# A minibinder against a clostridial DUF4143 domain-containing protein

The binder covered the C-terminal region of a DUF4143 domain-containing protein from Clostridia: a strand, a short helix and an extended, largely hydrophobic tail, together with neighbouring loops.

Target sequence: MNATQAEMKVLIAAISALRTPAIPGEYDIHQQIALALQQAQVDFTHEYRLGPRRRIDFRAGRIGIEVKKGRPVTSQLLTQLRKYLESEDLDGMIVVTQRAVNLPATIYGKPVYLLSLNRLWGVALP

Starting minibinder, 73 residues: GRIVRDADTGATLERRGNEYYFYAPEYNGNPNPLRITAPKDMSDEELLEAVKDYLDPEDYRVFKRLFRRLRAQ

Structure prediction before any mutation:
């Protein structure tokens, strides 16, 4: 396992410790990710500036973390991830989505990991 | 529980009581099962309708195919 993969594994484990919200509608996934990283003793920057008009939701070490609410259009998401991963500041990315989407495993040789909240928490049908 | 596999896609669906574990095909290299908990009194058709909100159309087609095979016993 290379250093980037090891770094990503720590972050994935920290975010995967998130618990499903007890009170729907009051859940702030950005605050919960920040809390999870703090509890895992991970240094990070919220709203890290990659360049002009380019901010990623989090950067921890050399890994970007982007949260996508709702149902992102895959082509638009890929365009955004490519722009982020052009940056020398990132060696990989974690994308946190509600519903799983099909993303390539790497972009510019940099690993991309999808973390679906539906897959993390499971789904209870009404 | 009972498990069925889709030969075309490699996806699997496993039932454990009122829980269903759907393994989609490779997904950016890191596939995880989707765990679905259904109310015990939910009909098969109600389940299929409810699941649509959580799967894209291609995954739903595969899920529906597997679900019907799993329930046909």
């Amino acid at each position: 396992m290379n250093a980037t993969q090891a770094e990503m594994k720590v972050l994935i484990a920290a975010i995967s410790a998130l618990r499903t919200p007890a009170i729907p509608g009051e859940y702030d996934i950005h605050q919960q990710i920040a809390l999870a990283l703090q509890q895992a003793q991970v240094d990070f920057t919220h709203e890290y500036r990659l360049g002009p008009r380019r901010r990623i939701d989090f950067r921890a070490g050399r890994i970007g973390i982007e949260v996508k609410k709702g149902r992102p259009v895959t082509s638009q998401l890929l365009t955004q991830l490519r722009k982020y991963l052009e940056s020398e500041d990132l060696d990989g990315m974690i994308v946190v989505t509600q519903r799983a989407v099909n993303l390539p495993a790497t972009i510019y040789g940099k690993p991309v990991y999808l973390l679906s909240l539906n897959r993390l928490w499971g789904v209870a049908l009404p | 529980g009972r498990i069925v596999r889709d030969a075309d896609t490699g996806a699997t669906l496993e039932r454990r009581g009122n829980e269903y574990y759907f393994y989609a095909p490779e997904y950016n290299g890191n596939p995880n099962p989707l765990r679905i908990t259904a109310p015990k009194d939910m009909s098969d058709e109600e389940l299929l309708e409810a699941v649509k909100d959580y799967l894209d159309p291609e995954d739903y087609r595969v899920f529906k195919r597997l679900f019907r095979r799993l329930r046909a016993q």

All structures and outcomes described here were computed, not measured. Each trial modified the parent sequence, meaning the best design up to that point, and substitutions always refer to the binder.

## The fourth strand and the loop before it

In the starting model, the binder's fourth strand paired with the target's tail, while binder I36, P39, M42, L47, A50, V51 and Y54 surrounded target L125.

With this design as the baseline, R35->N lowered predicted affinity. The arginine, in the fourth strand, had hydrogen-bonded to the backbone of target W121, rested against G122 and paired its main chain with V123. Asparagine may have been too short to reach W121, although the variant gave no reliable pose to inspect.

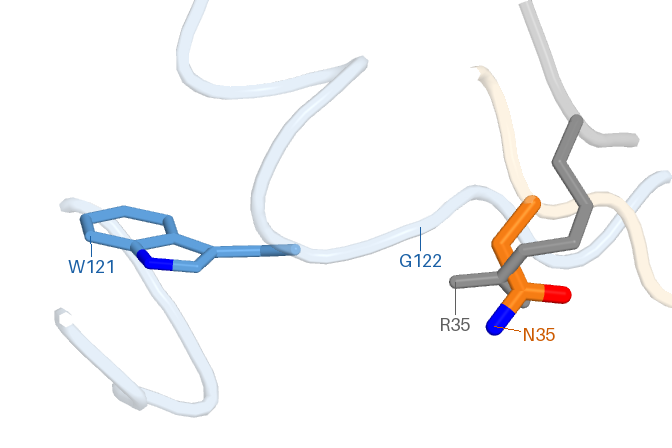
R35->N beside target W121 and G122, with the old side chain in gray, the new one in orange and target residues in blue. The close-ups each come from a single predicted structure, whose polar contacts are dashed; the description keeps to bonds found in a majority of the models.

With L34->M in place, modelled binding fell. Leucine had lain against N118 and R119 of the target's short helix, and the variant could not be placed with confidence. A branched side chain perhaps fitted there better than flexible methionine.

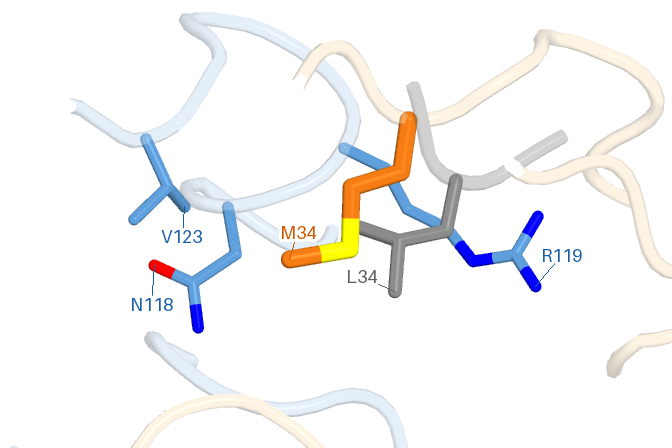
L34->M with target N118, R119 and V123.

Taken on its own, G29->T appeared binding-neutral in the prediction. Threonine gave this loop position, previously without a steady partner, a contact with target Y113. The contact brought no evident benefit, and glycine stayed.

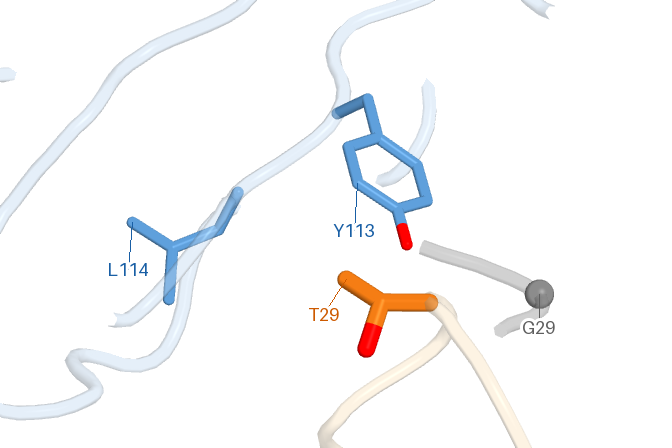
G29->T near target Y113 and L114, with the old binder laid onto the new pose.

N32->E/R71->Q was predicted to be beneficial relative to the parent sequence, and both substitutions were carried forward. Loop residue N32 had only grazed target R119, whereas E32 hydrogen-bonded to it through its backbone. Binder position 71, in the second helix, had no steady target contact before or after. Elsewhere, binder N28 met target A105, binder D53 formed a salt bridge with target R71, and the backbone of binder L55 bonded to target R99. An acidic residue plausibly suited the surroundings of R119, but neither substitution was tested alone.

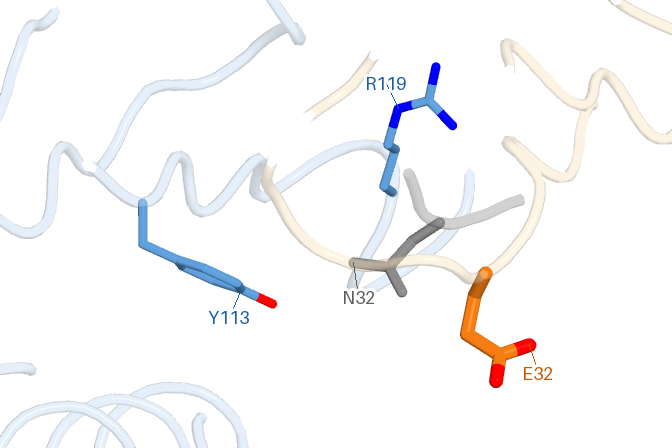
N32->E with target Y113 and R119.

## The pocket around the target's tail and the flanking loops

Engineered into the new parent sequence, L55->P greatly loosened predicted binding. The backbone of this loop leucine had bonded to target R99, and no dependable pose emerged with proline. Its rigid ring may have distorted the main chain just after the first helix.

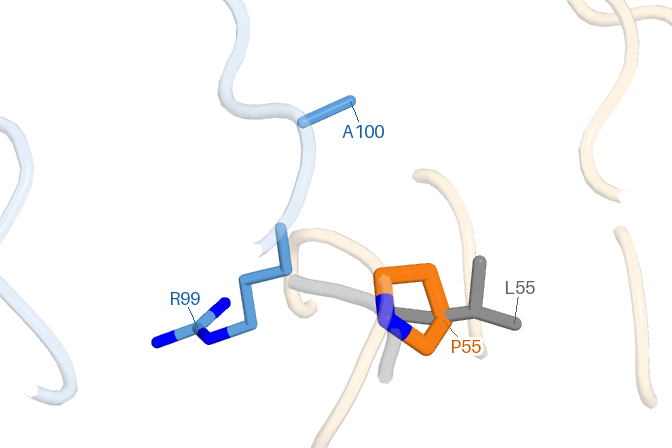
L55->P near target R99 and A100, with the variant laid onto the earlier design's pose.

Had A50->V been adopted, it would have roughly matched the parent sequence in computed binding. Valine, in the first helix, kept alanine's contact with target L125 and also reached P126, while binder Y27 gained contact with target N102. The pocket seemed to tolerate the added bulk without profiting from it.

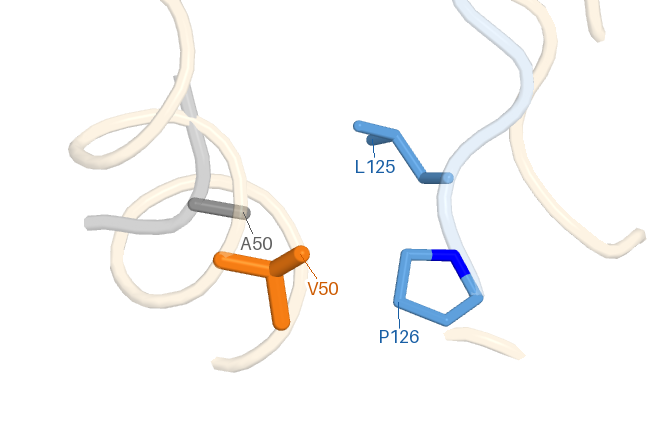
A50->V with target L125 and P126.

Against the same baseline, P31->V/D59->E sharply lowered predicted affinity. Loop residue P31 had only brushed target Y113, and D59 in the second helix had no steady target partner. The variant lacked a reliable pose, and these sparse contacts neither explained the loss nor showed which substitution caused it.

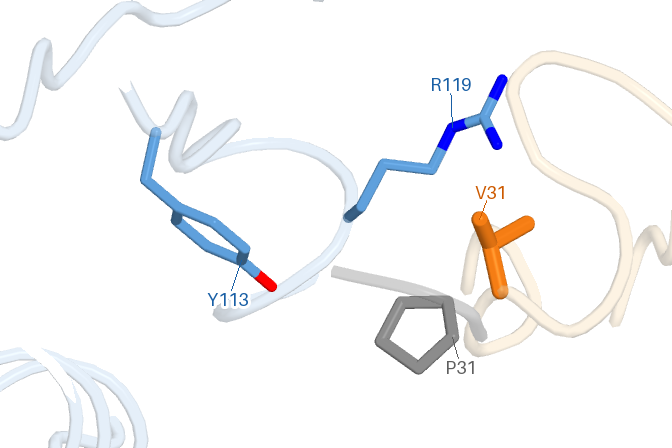
P31->V with target Y113 and R119.

With I36->F in place, computed binding fell. The ring, on the fourth strand, touched target V123 as well as isoleucine's partner L125. However, binder N28, D53 and L55 lost their respective contacts with target A105, R71 and R99, and the D53 backbone bonded to R99 instead. The larger side chain probably shifted the binder on the target.

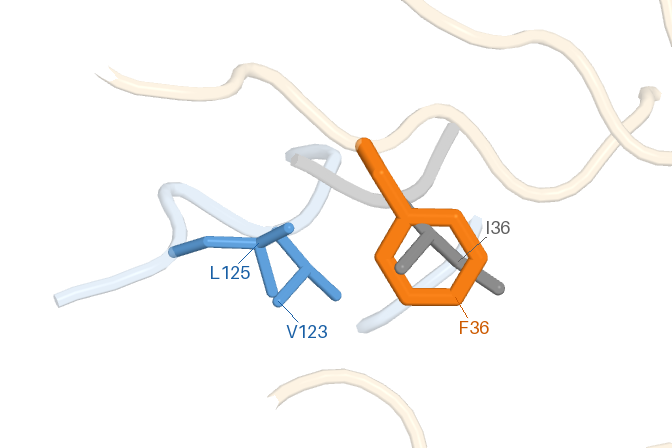
I36->F with target V123 and L125.

## The loop along the target's strand

By itself, N30->P appeared neutral for modelled binding and was not retained. A backbone hydrogen bond to target Y113 gave way to packing against Y113 and L115, which suggested that nonpolar contact compensated for the lost bond.

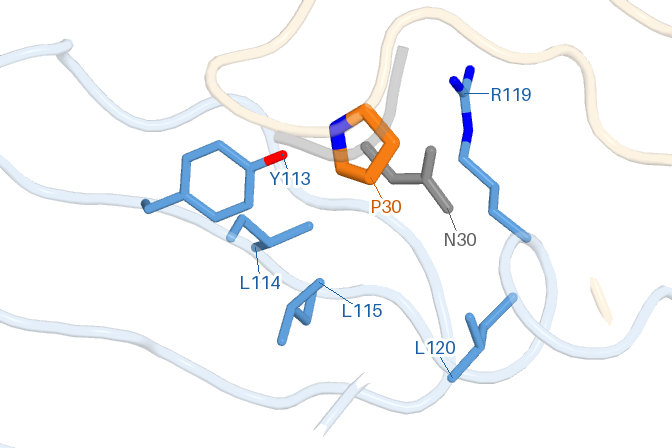
N30->P among target Y113, L114, L115, R119 and L120.

G29->E was predicted to be strongly detrimental relative to the parent sequence. In this background the glycine backbone bonded to target Y113, and the variant found no convincing pose. Because threonine had been tolerated earlier, glutamate's charge or length, or the changed background, was a likelier cause than a general need for glycine.

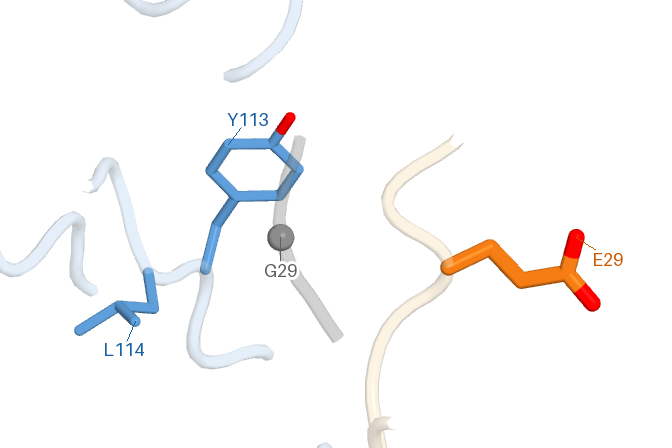
G29->E near target Y113 and L114, with the variant laid onto the earlier design's pose.

Introduced into the parent sequence, E26->G tightened predicted binding and was kept. Both residues merely skimmed target N102, so direct contacts did not explain the gain. Glycine may have let the loop settle more easily.

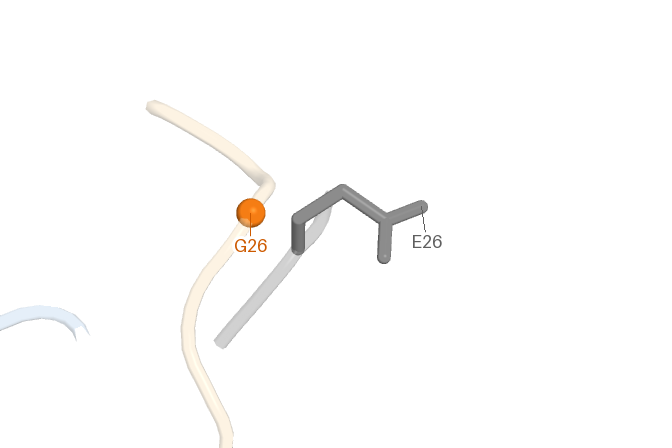
E26->G, with no target residue close enough to be drawn.

Had Y27->N gone ahead, the updated parent sequence would have been by far the better predicted binder. Tyrosine had spanned target A100, N102, L114 and R119 and hydrogen-bonded to R119, whereas asparagine kept only the packing against R119. Binder N28 lost its bonds to the backbone of target V112 and L114, and binder N30 lost its bond to target Y113 while gaining contact with R119. The aromatic ring thus seemed to anchor the whole loop.

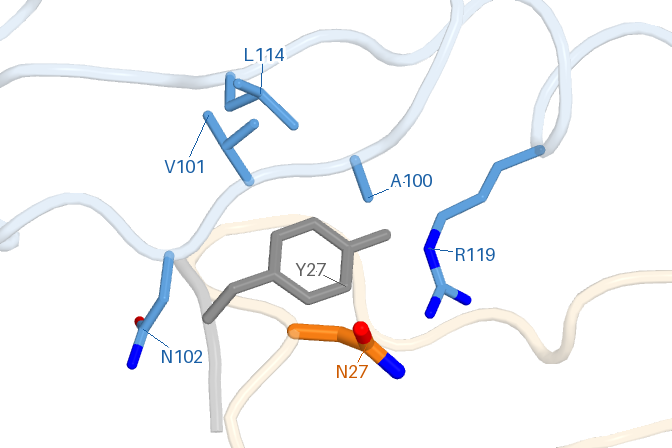
Y27->N with target A100, V101, N102, L114 and R119.

With the parent sequence as the baseline, N30->R/T37->E greatly reduced expected affinity. N30 had hydrogen-bonded to target Y113, L114 and S116 and lain against L115, while the T37 main chain paired with target V123 and L125. No trustworthy pose remained, and disruption of the loop, the fourth strand or both could have been responsible.

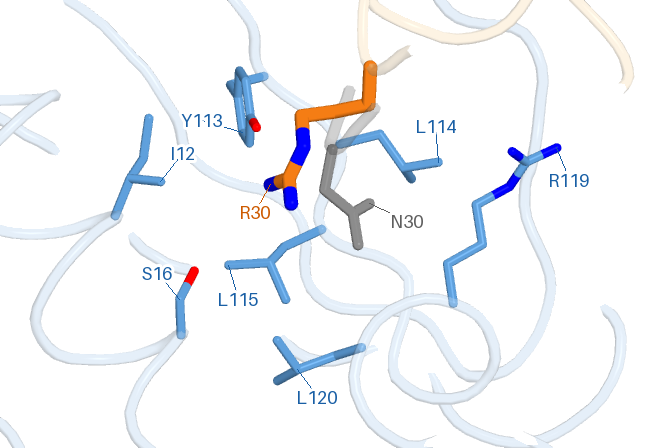
N30->R near target Y113, L114, L115 and R119, with the variant laid onto the earlier design's pose.

## Contacts with the target's tail and short helix

With P39->L in place, modelled binding fell steeply. This loop proline had rested on target L125; leucine instead touched A124 and formed a main-chain bond with L125. Binder Y27 and K40 gained contacts with target V101 and P126, respectively, but binder L47 lost hold of L125. Enclosing that target leucine apparently mattered more than adding peripheral contacts.

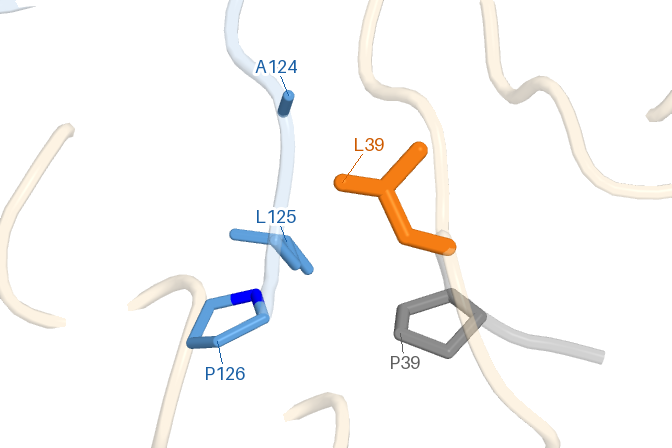
P39->L with target A124, L125 and P126.

Taken on its own, Y23->D appeared to favor binding in the prediction, and it entered the parent sequence. Tyrosine, on the third strand, had made no steady target contact, whereas aspartate formed a salt bridge with target R119. Pairing that positive charge probably accounted for the gain.

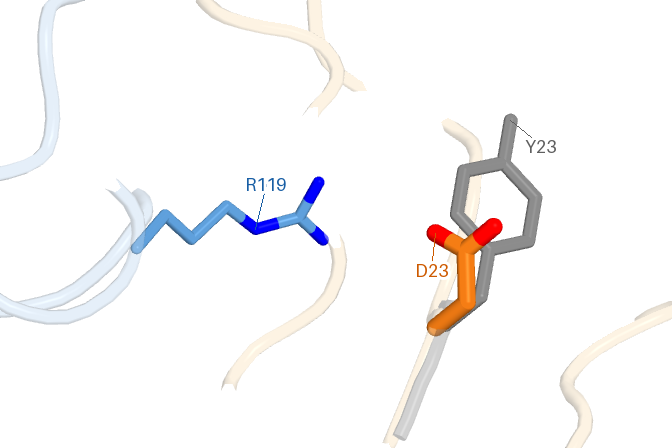
Y23->D with target R119.

L34->A/D53->Y was computed to be highly detrimental relative to this parent sequence. It removed both the leucine lying against target N118 and R119 and the first-helix carboxylate paired with target R71. The variant could not be positioned reliably, and the two effects were not separable.

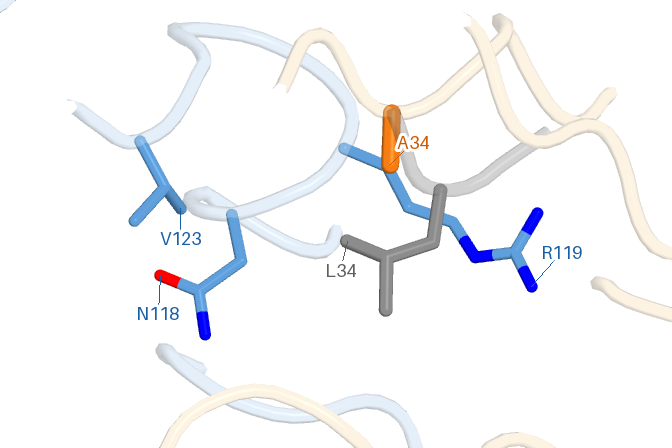
L34->A with target N118, R119 and V123.

Engineered into the same parent sequence, L34->M/L47->V greatly loosened predicted binding. M34 touched target V123 instead of N118 and R119, and the shorter V47, in the first helix, scarcely reached target L125. Methionine alone had been unfavorable in the starting design, and a looser pocket may have compounded its effect.

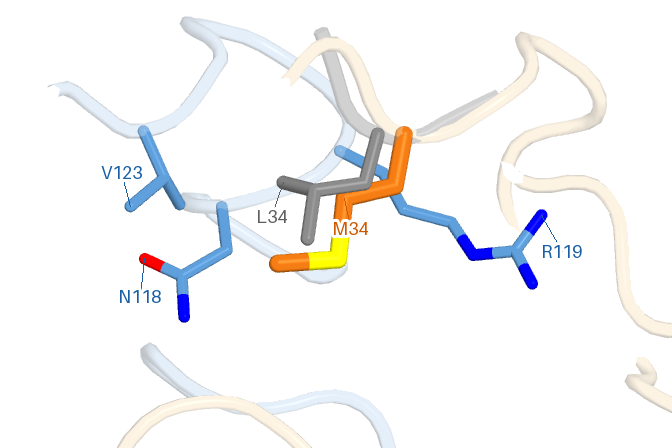
L34->M, made together with L47->V, beside target N118, R119 and V123.

## The interface as a whole

The best design carried Y23->D/E26->G/N32->E/R71->Q and was predicted to bind far better than the starting design.

Final sequence: GRIVRDADTGATLERRGNEYYFDAPGYNGNPEPLRITAPKDMSDEELLEAVKDYLDPEDYRVFKRLFRRLQAQ

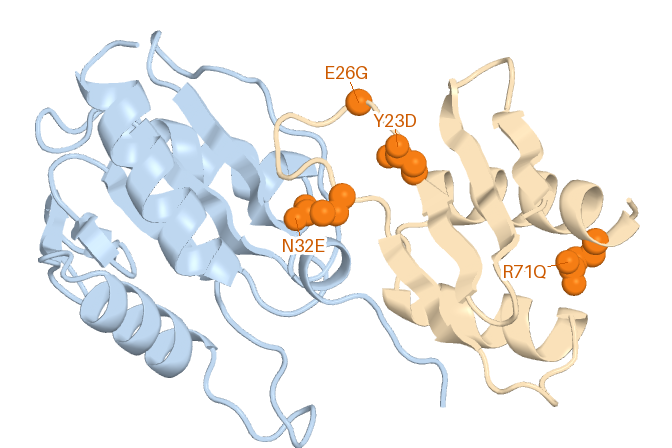
The final complex, with the target in pale blue, the binder in pale orange and the side chains that differ from the start as orange spheres.

The predictions favored a binder that paired with target V123 and L125 through the main chain of R35 and T37, and that enclosed L125 in a hydrophobic pocket of I36, P39, M42, L47, A50, V51 and Y54. Beside the target's short helix, they preferred leucine at binder position 34 and the long, hydrogen-bonding arginine at 35. Aromatic Y27 appeared to hold binder N28 and N30 along the target's strand, and glycine was preferred to glutamate at 26. Acidic side chains suited the target's arginines, with binder D23 pairing with R119 and binder D53 with R71, while support for E32 came only jointly with Q71.

The predictions disfavored a bulky ring at binder position 36, leucine at 39, methionine at 34, asparagine at 27 or 35, glutamate at 29 and proline at 55. Added nonpolar contact at 29, 30 or 50 was merely tolerated, and new contacts did not make up for a disturbed pocket or loop.